Client: A tyrosine sits on a helix of my target, a bacterial RelE/ParE family toxin, facing a nanobody. What makes a better partner for that surface?
The target sequence: MMDDQKRVTVAFYRTNLGREPVREWLKALDPADRKIVGDDLQTLEYGWPLGMPLCRAIRSHKGLWEVRSNLSSGRIARVLFCMVGGRMVLLHAFIKKTQKTPDHELNVAAKRMKGEKDD
The starting nanobody: QVQLQESGGGLVQAGGSLRLSCAASGNILNAILAGWYRQAPGKERELVAGITRRSLGLYADSVKGRFTISRDNAKNTVYLQMNSLKPEDTAVYYCAVLKRDSANRSEAKLYWGQGTQVTVSS

Structure prediction before any mutation:
Amino acid sequence: MMDDQKRVTVAFYRTNLGREPVREWLKALDPADRKIVGDDLQTLEYGWPLGMPLCRAIRSHKGLWEVRSNLSSGRIARVLFCMVGGRMVLLHAFIKKTQKTPDHELNVAAKRMKGEKDD
Amino acid sequence: QVQLQESGGGLVQAGGSLRLSCAASGNILNAILAGWYRQAPGKERELVAGITRRSLGLYADSVKGRFTISRDNAKNTVYLQMNSLKPEDTAVYYCAVLKRDSANRSEAKLYWGQGTQVTVSS
């Protein structure tokens, strides 16, 4: 029996108005894709640290990580997060089929990460 | 409920190979993760390798390229092929299945086998 087996715990970034953008994004996914992303996040909770193909560090932004989930549609969901005190704080999420990640997605996550780490 | 039975452990010289098997009595096809943890004396149990519901293999950095996880859905069995074994791989290896509890808030639970000893002599 290995009861307290989580290595890290998922937490949701919260805006000043109390909204949780990644939670809302997950709820907007169709059920099959929400299950895929949720299962991948839970895998990280119990198996952290893990790397590719599931998870990678974002080289251009120190402390920023991404989870990569292959959706049933063939698209790739990406959830950007940072680690704060054993918490895997989900900062920003999007779906992208192209290889190039727009800088604005990274900038949103980086701004949120700064708020989590500074205050 | 899931019952897990490991086999294939033993004593092997460095550089050798072993294949671990884990036969499950419950349905593991819906498991979030099925795989192997290991625990050396005085150390914490760590994930070695796992296979996800969608058949993605995941590995600890220390075993990448040497170990291969696989699953036989017809036999409800998970395998760990361990090649190029090193003395540092000596540990008790535990089959583990991460599965969501259908009765509660969809909370996951990690189920364990009893463990099998792997000893790698130099």

Consultant: Every effect here is judged at the interface of computed structures, and none is measured. Numbering is sequential along each chain. That tyrosine, Y46, shares a helical stretch with target K35, D39, Q42 and T43. Each variant is compared with the template, the best design so far.

Client: Can you check whether binder changes I32V in CDR1 and R100E in CDR3 give the target a stronger partner?

Consultant: No, the prediction is a far weaker one. R100 forms a salt bridge with target D39; glutamate loses it and may be repelled. V32 leaves D39 for Q42 and T43, and the pose shifts.

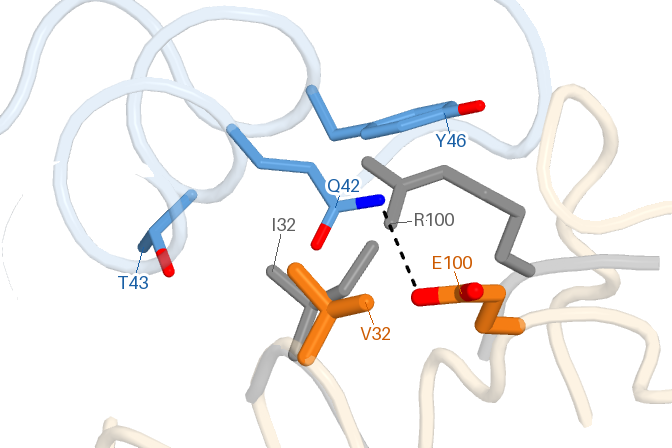
R100E and I32V by target Q42, T43 and Y46, with the old binder overlaid on the new pose, old side chains gray, new ones orange and target residues blue. These views use one predicted model apiece and draw its polar contacts as dashes; the discussion ignores those that don't recur across predictions.

Client: True or false: I32L, L56Q and L110W weaken binding.

Consultant: False, predicted binding strengthens, and this becomes the template. L32 reaches target Q42 as well as D39, while Q56 in CDR2 still rests on P53. In CDR3, W110 keeps leucine's packing against Y46, trades Q5 for D3 and hydrogen-bonds to Y46's backbone. No single change can take the credit.

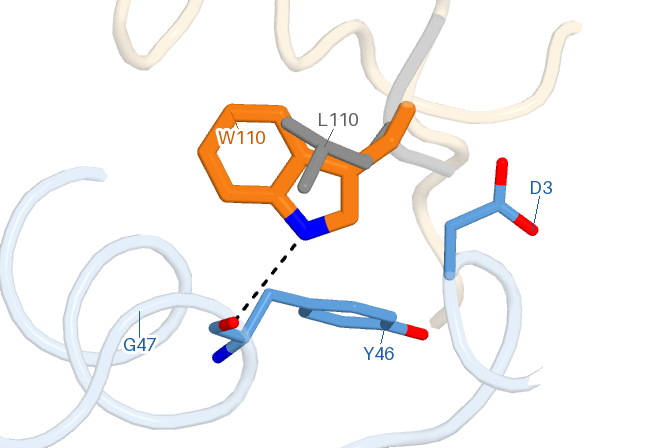
L110W near target D3, Y46 and G47, with the old binder overlaid on the new pose.

Client: What consequence do L32K and R100L have?

Consultant: Modelled binding becomes much weaker. L100 gives up the bridge to target D39 and the hydrogen bond to Q42. K32 makes both instead, so those bonds apparently cannot simply be moved elsewhere.

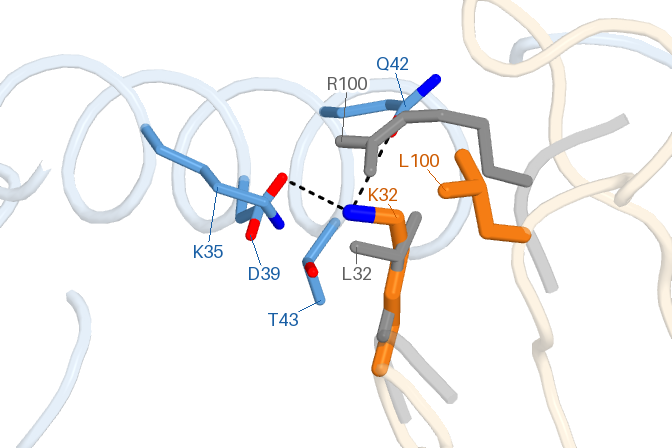
L32K and R100L beside target K35, D39, Q42 and T43.

Client: Do L33E and L98Y make a stronger partner?

Consultant: No, a far weaker one is predicted, with no reliable pose. Binder L33 grazes target T43 and L98 lies against Y46. Added charge or bulk may fit poorly there, but that is a guess.

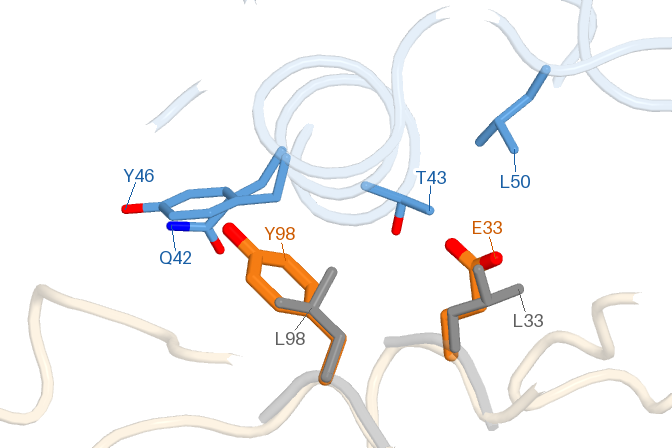
L98Y and L33E overlaid on the earlier pose, by target Q42, T43, Y46 and L50.

Client: True or false: L32D and K109H weaken binding.

Consultant: True, and the computed loss is large. H109 keeps lysine's contact with target D4 and adds a hydrogen bond. D32, though, abandons D39 and Q42, plausibly because an acid is unwelcome beside D39.

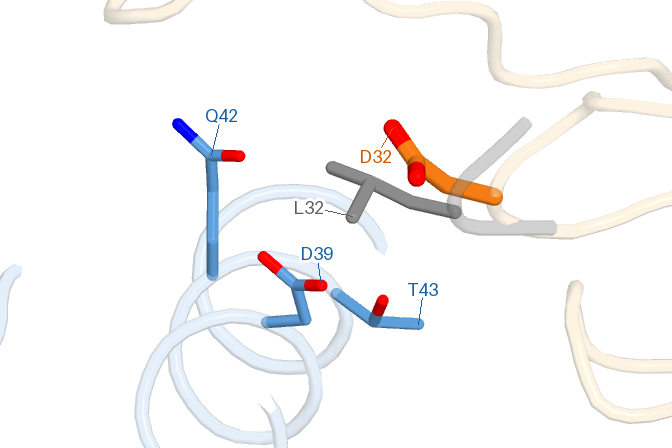
L32D near target D39, Q42 and T43.

Client: What do L32H, A108W and W110I do to binding?

Consultant: It is predicted to fall sharply, and the pose is uncertain. In the template, L32 contacts target D39 and Q42, while A108 and W110 both lean on Y46. Disturbing both patches may be too much.

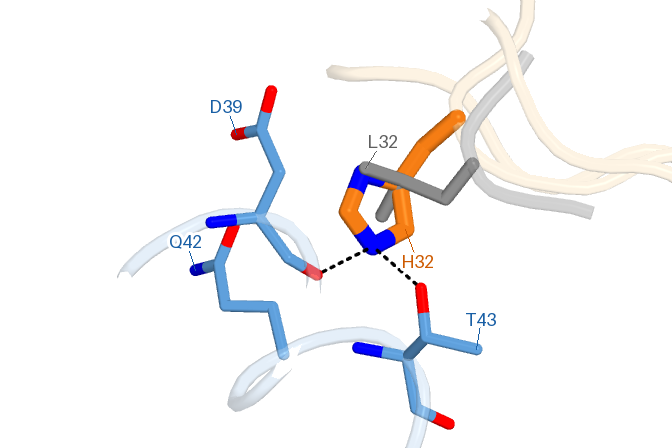
L32H with target D39, Q42 and T43.

Client: Would L32M and R100W give a stronger partner?

Consultant: No, a much weaker one in the model. W100 packs against target D39 and still hydrogen-bonds to Q42, but a neutral ring cannot form arginine's salt bridge. M32 also loses touch with D39.

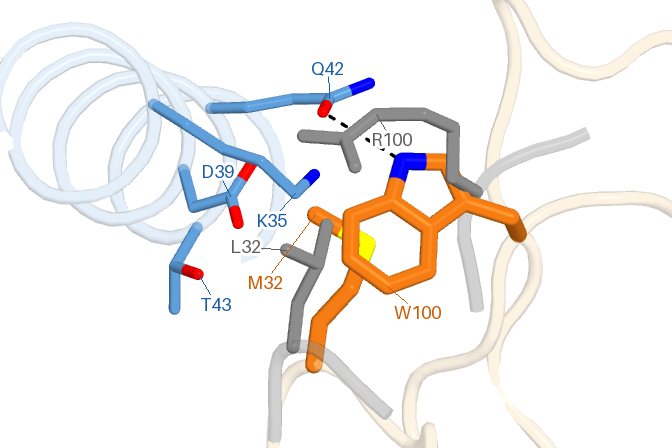
R100W and L32M beside target K35, D39, Q42 and T43.

Client: True or false: R53K and E107V weaken binding.

Consultant: False, expected binding rises, and both enter the template. K53 in CDR2 bridges to target D39 near K35, as arginine does. V107, like glutamate, only brushes Q42 and Y46. Binder W110 gains a backbone hydrogen bond with D3, but the changed residues' own contacts don't explain the gain.

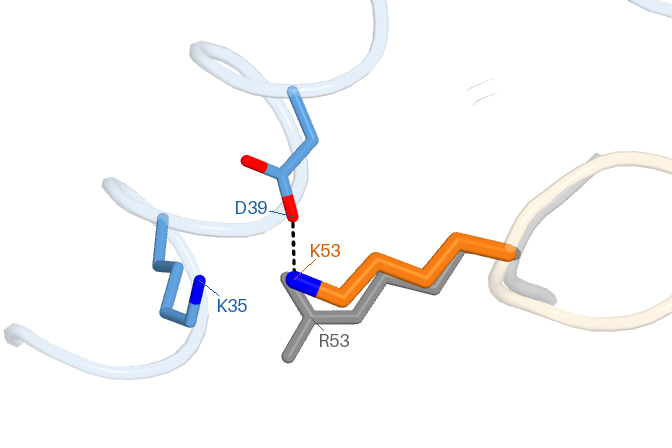
R53K near target K35 and D39.

Client: What follows from L58W and W110N?

Consultant: Predicted binding drops steeply, with no dependable pose. L58 in CDR2 nestles against target L50, P53 and L54, where tryptophan may be too large. Asparagine, meanwhile, lacks W110's broad surface for Y46.

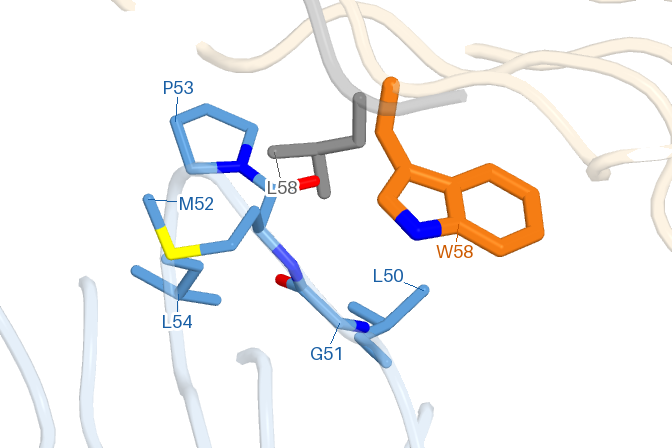
L58W at the target loop from L50 to L54.

Client: Does the target get a stronger partner from V107S and W110Q?

Consultant: No, a far weaker one, by the predictions. S107 gains a backbone hydrogen bond to target Q42. Q110 holds on to D3 but loses both the packing and the hydrogen bond at Y46, probably the costlier event.

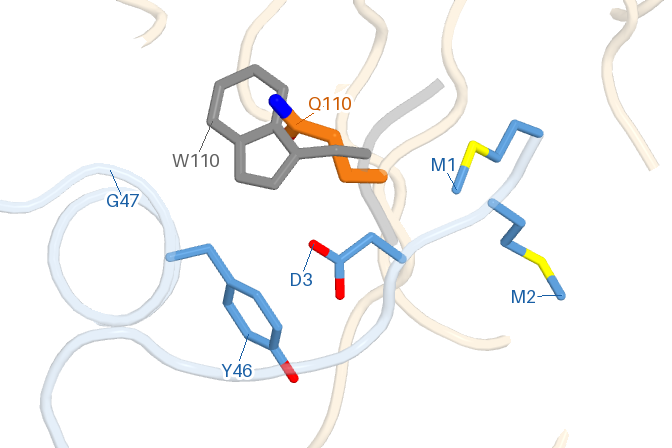
W110Q among target M1, M2, D3, Y46 and G47.

Client: True or false: G57R and V107A weaken binding.

Consultant: False, modelled binding improves, making this the template. As before, position 57 only skims target M52 and P53, and 107 skims Q42 and Y46. The gain may be indirect: in CDR2, R54 now hydrogen-bonds to target L71's backbone, and Q56 to R68's while also packing against L54.

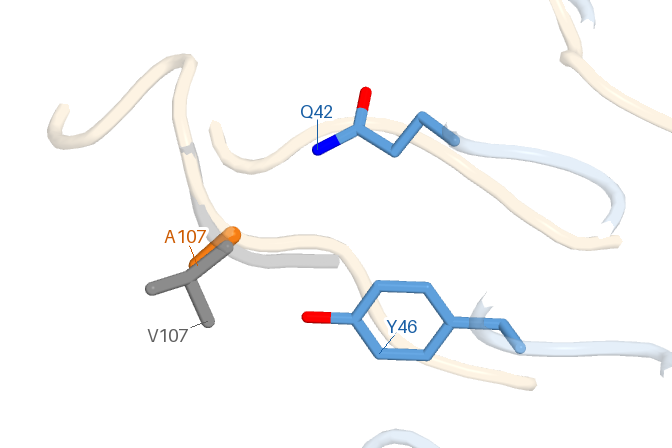
V107A near target Q42 and Y46.

Client: What consequence do K53R, Y59F and A108K have?

Consultant: Computed binding becomes much weaker. R53 keeps the bridge to target D39, F59 loses a faint touch on M52, and K108 adds Q42 contacts while retaining Y46. However, CDR2's new contacts with L71, R68 and L54 disappear, which may outweigh those additions.

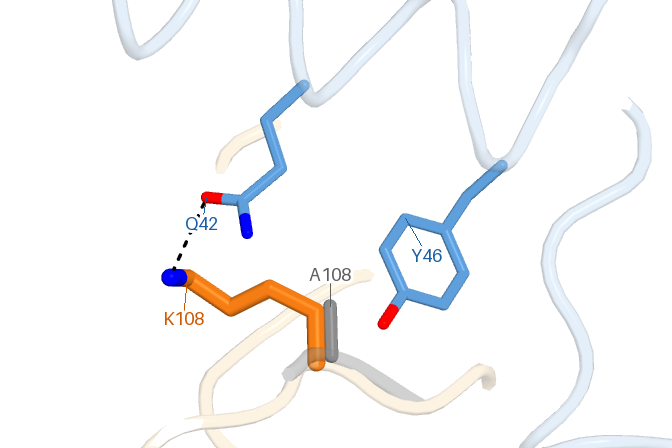
A108K beside target Q42 and Y46.

Client: Do R100K, K109Y and W110Q yield a stronger partner?

Consultant: No, a far weaker one is expected. K100 preserves the bonds to target D39 and Q42, but Y109 loses D3, and Q110 leaves Y46 and scarcely reaches D3. The same CDR2 contacts vanish too, so lysine at 100 cannot be judged alone.

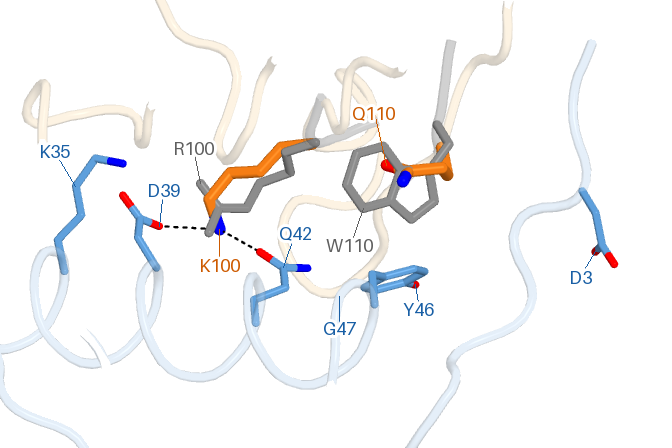
R100K and W110Q with target D3, K35, D39, Q42, Y46 and G47.

Client: True or false: A34V and W110R weaken binding.

Consultant: True, predicted binding falls. Binder position 34 makes no lasting contact either way. R110 keeps the hydrogen bond to target Y46's backbone and forms a salt bridge with D3, but stops packing against Y46 and approaches the positive R7. Charge seems a poor substitute for the ring.

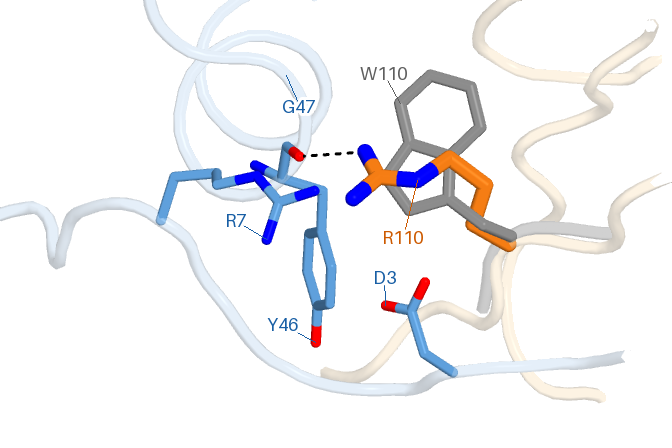
W110R near target D3, R7, Y46 and G47.

Client: How do R57Y and L58D affect binding?

Consultant: They weaken it greatly in the model. Y57 stays at the interface's edge. D58 hydrogen-bonds to target G51's backbone and still meets L50, but loses P53 and L54. That greasy patch probably suits leucine better than an acid.

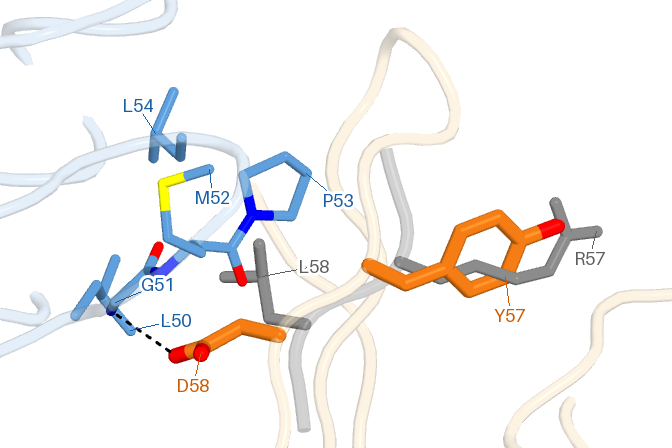
L58D and R57Y at the target loop from L50 to L54.

Client: Would L32E, L58F and L98Y make a stronger partner?

Consultant: No, a much weaker one is predicted, without a trustworthy pose. The replaced leucines cover target D39 and Q42, the L50 loop, and T43 and Y46, respectively. Repulsion from D39 or crowding by either ring could be responsible.

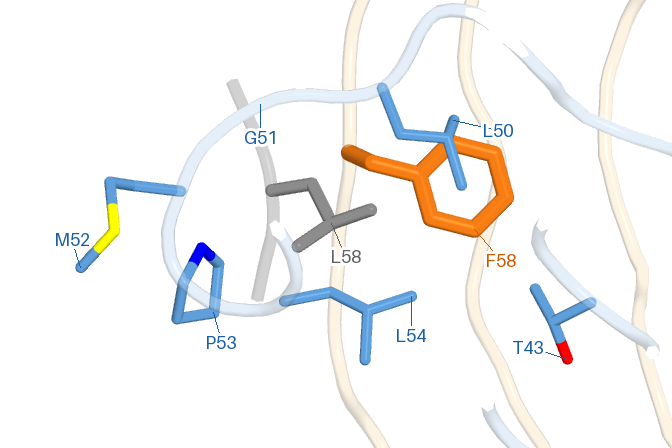
L58F with target T43 and the loop from L50 to L54.

Client: True or false: R54S and W110F weaken binding.

Consultant: False; predicted binding barely shifts, and the template stays. S54 loses arginine's hydrogen bonds to the backbone of target N70 and L71. F110 loses the hydrogen bond to Y46 but still packs against it and D3, adding G47. This suggests the ring matters more than that bond, though the changes could offset each other.

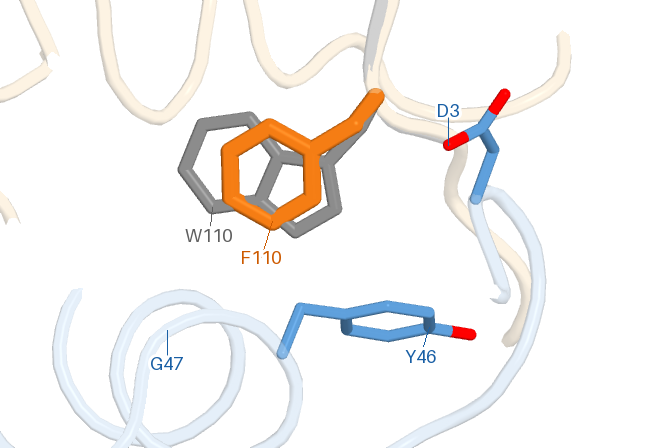
W110F beside target D3, Y46 and G47.

Client: Which design is best overall?

Consultant: The template carrying I32L, R53K, L56Q, G57R, E107A and L110W. It is predicted to bind far better than the start, with a confidently modelled interface.
Its sequence: QVQLQESGGGLVQAGGSLRLSCAASGNILNALLAGWYRQAPGKERELVAGITKRSQRLYADSVKGRFTISRDNAKNTVYLQMNSLKPEDTAVYYCAVLKRDSANRSAAKWYWGQGTQVTVSS

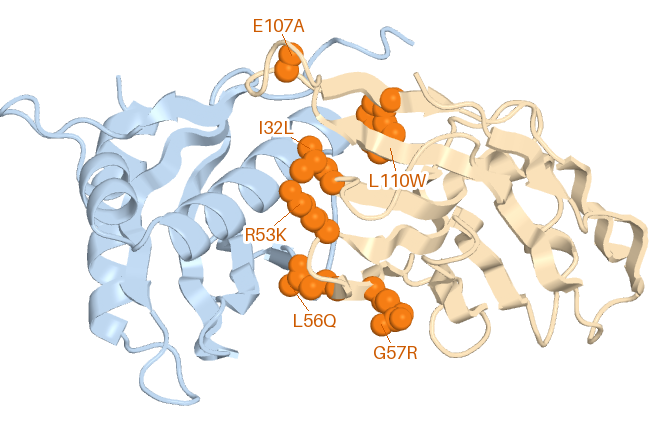
The final complex, with the target pale blue, the binder pale orange and side chains differing from the start as orange spheres.

Client: What does this target want from a binder?

Consultant: The predictions favor an aromatic ring at binder position 110 against target Y46, flanked by a small A108 and by L98. Around target D39 and Q42, they favor positive charges at 53 and 100 and leucine at 32. In CDR2, they favor leucine at 58 on the L50, P53 and L54 patch, with R54 and Q56 reaching the target's backbone, although R54 appears replaceable.

They argue against acids near D39, uncharged residues at 100, non-aromatic polar ones at 110, and bulky rings at 58 or 98. Since every variant combines changes, each of these preferences remains an inference.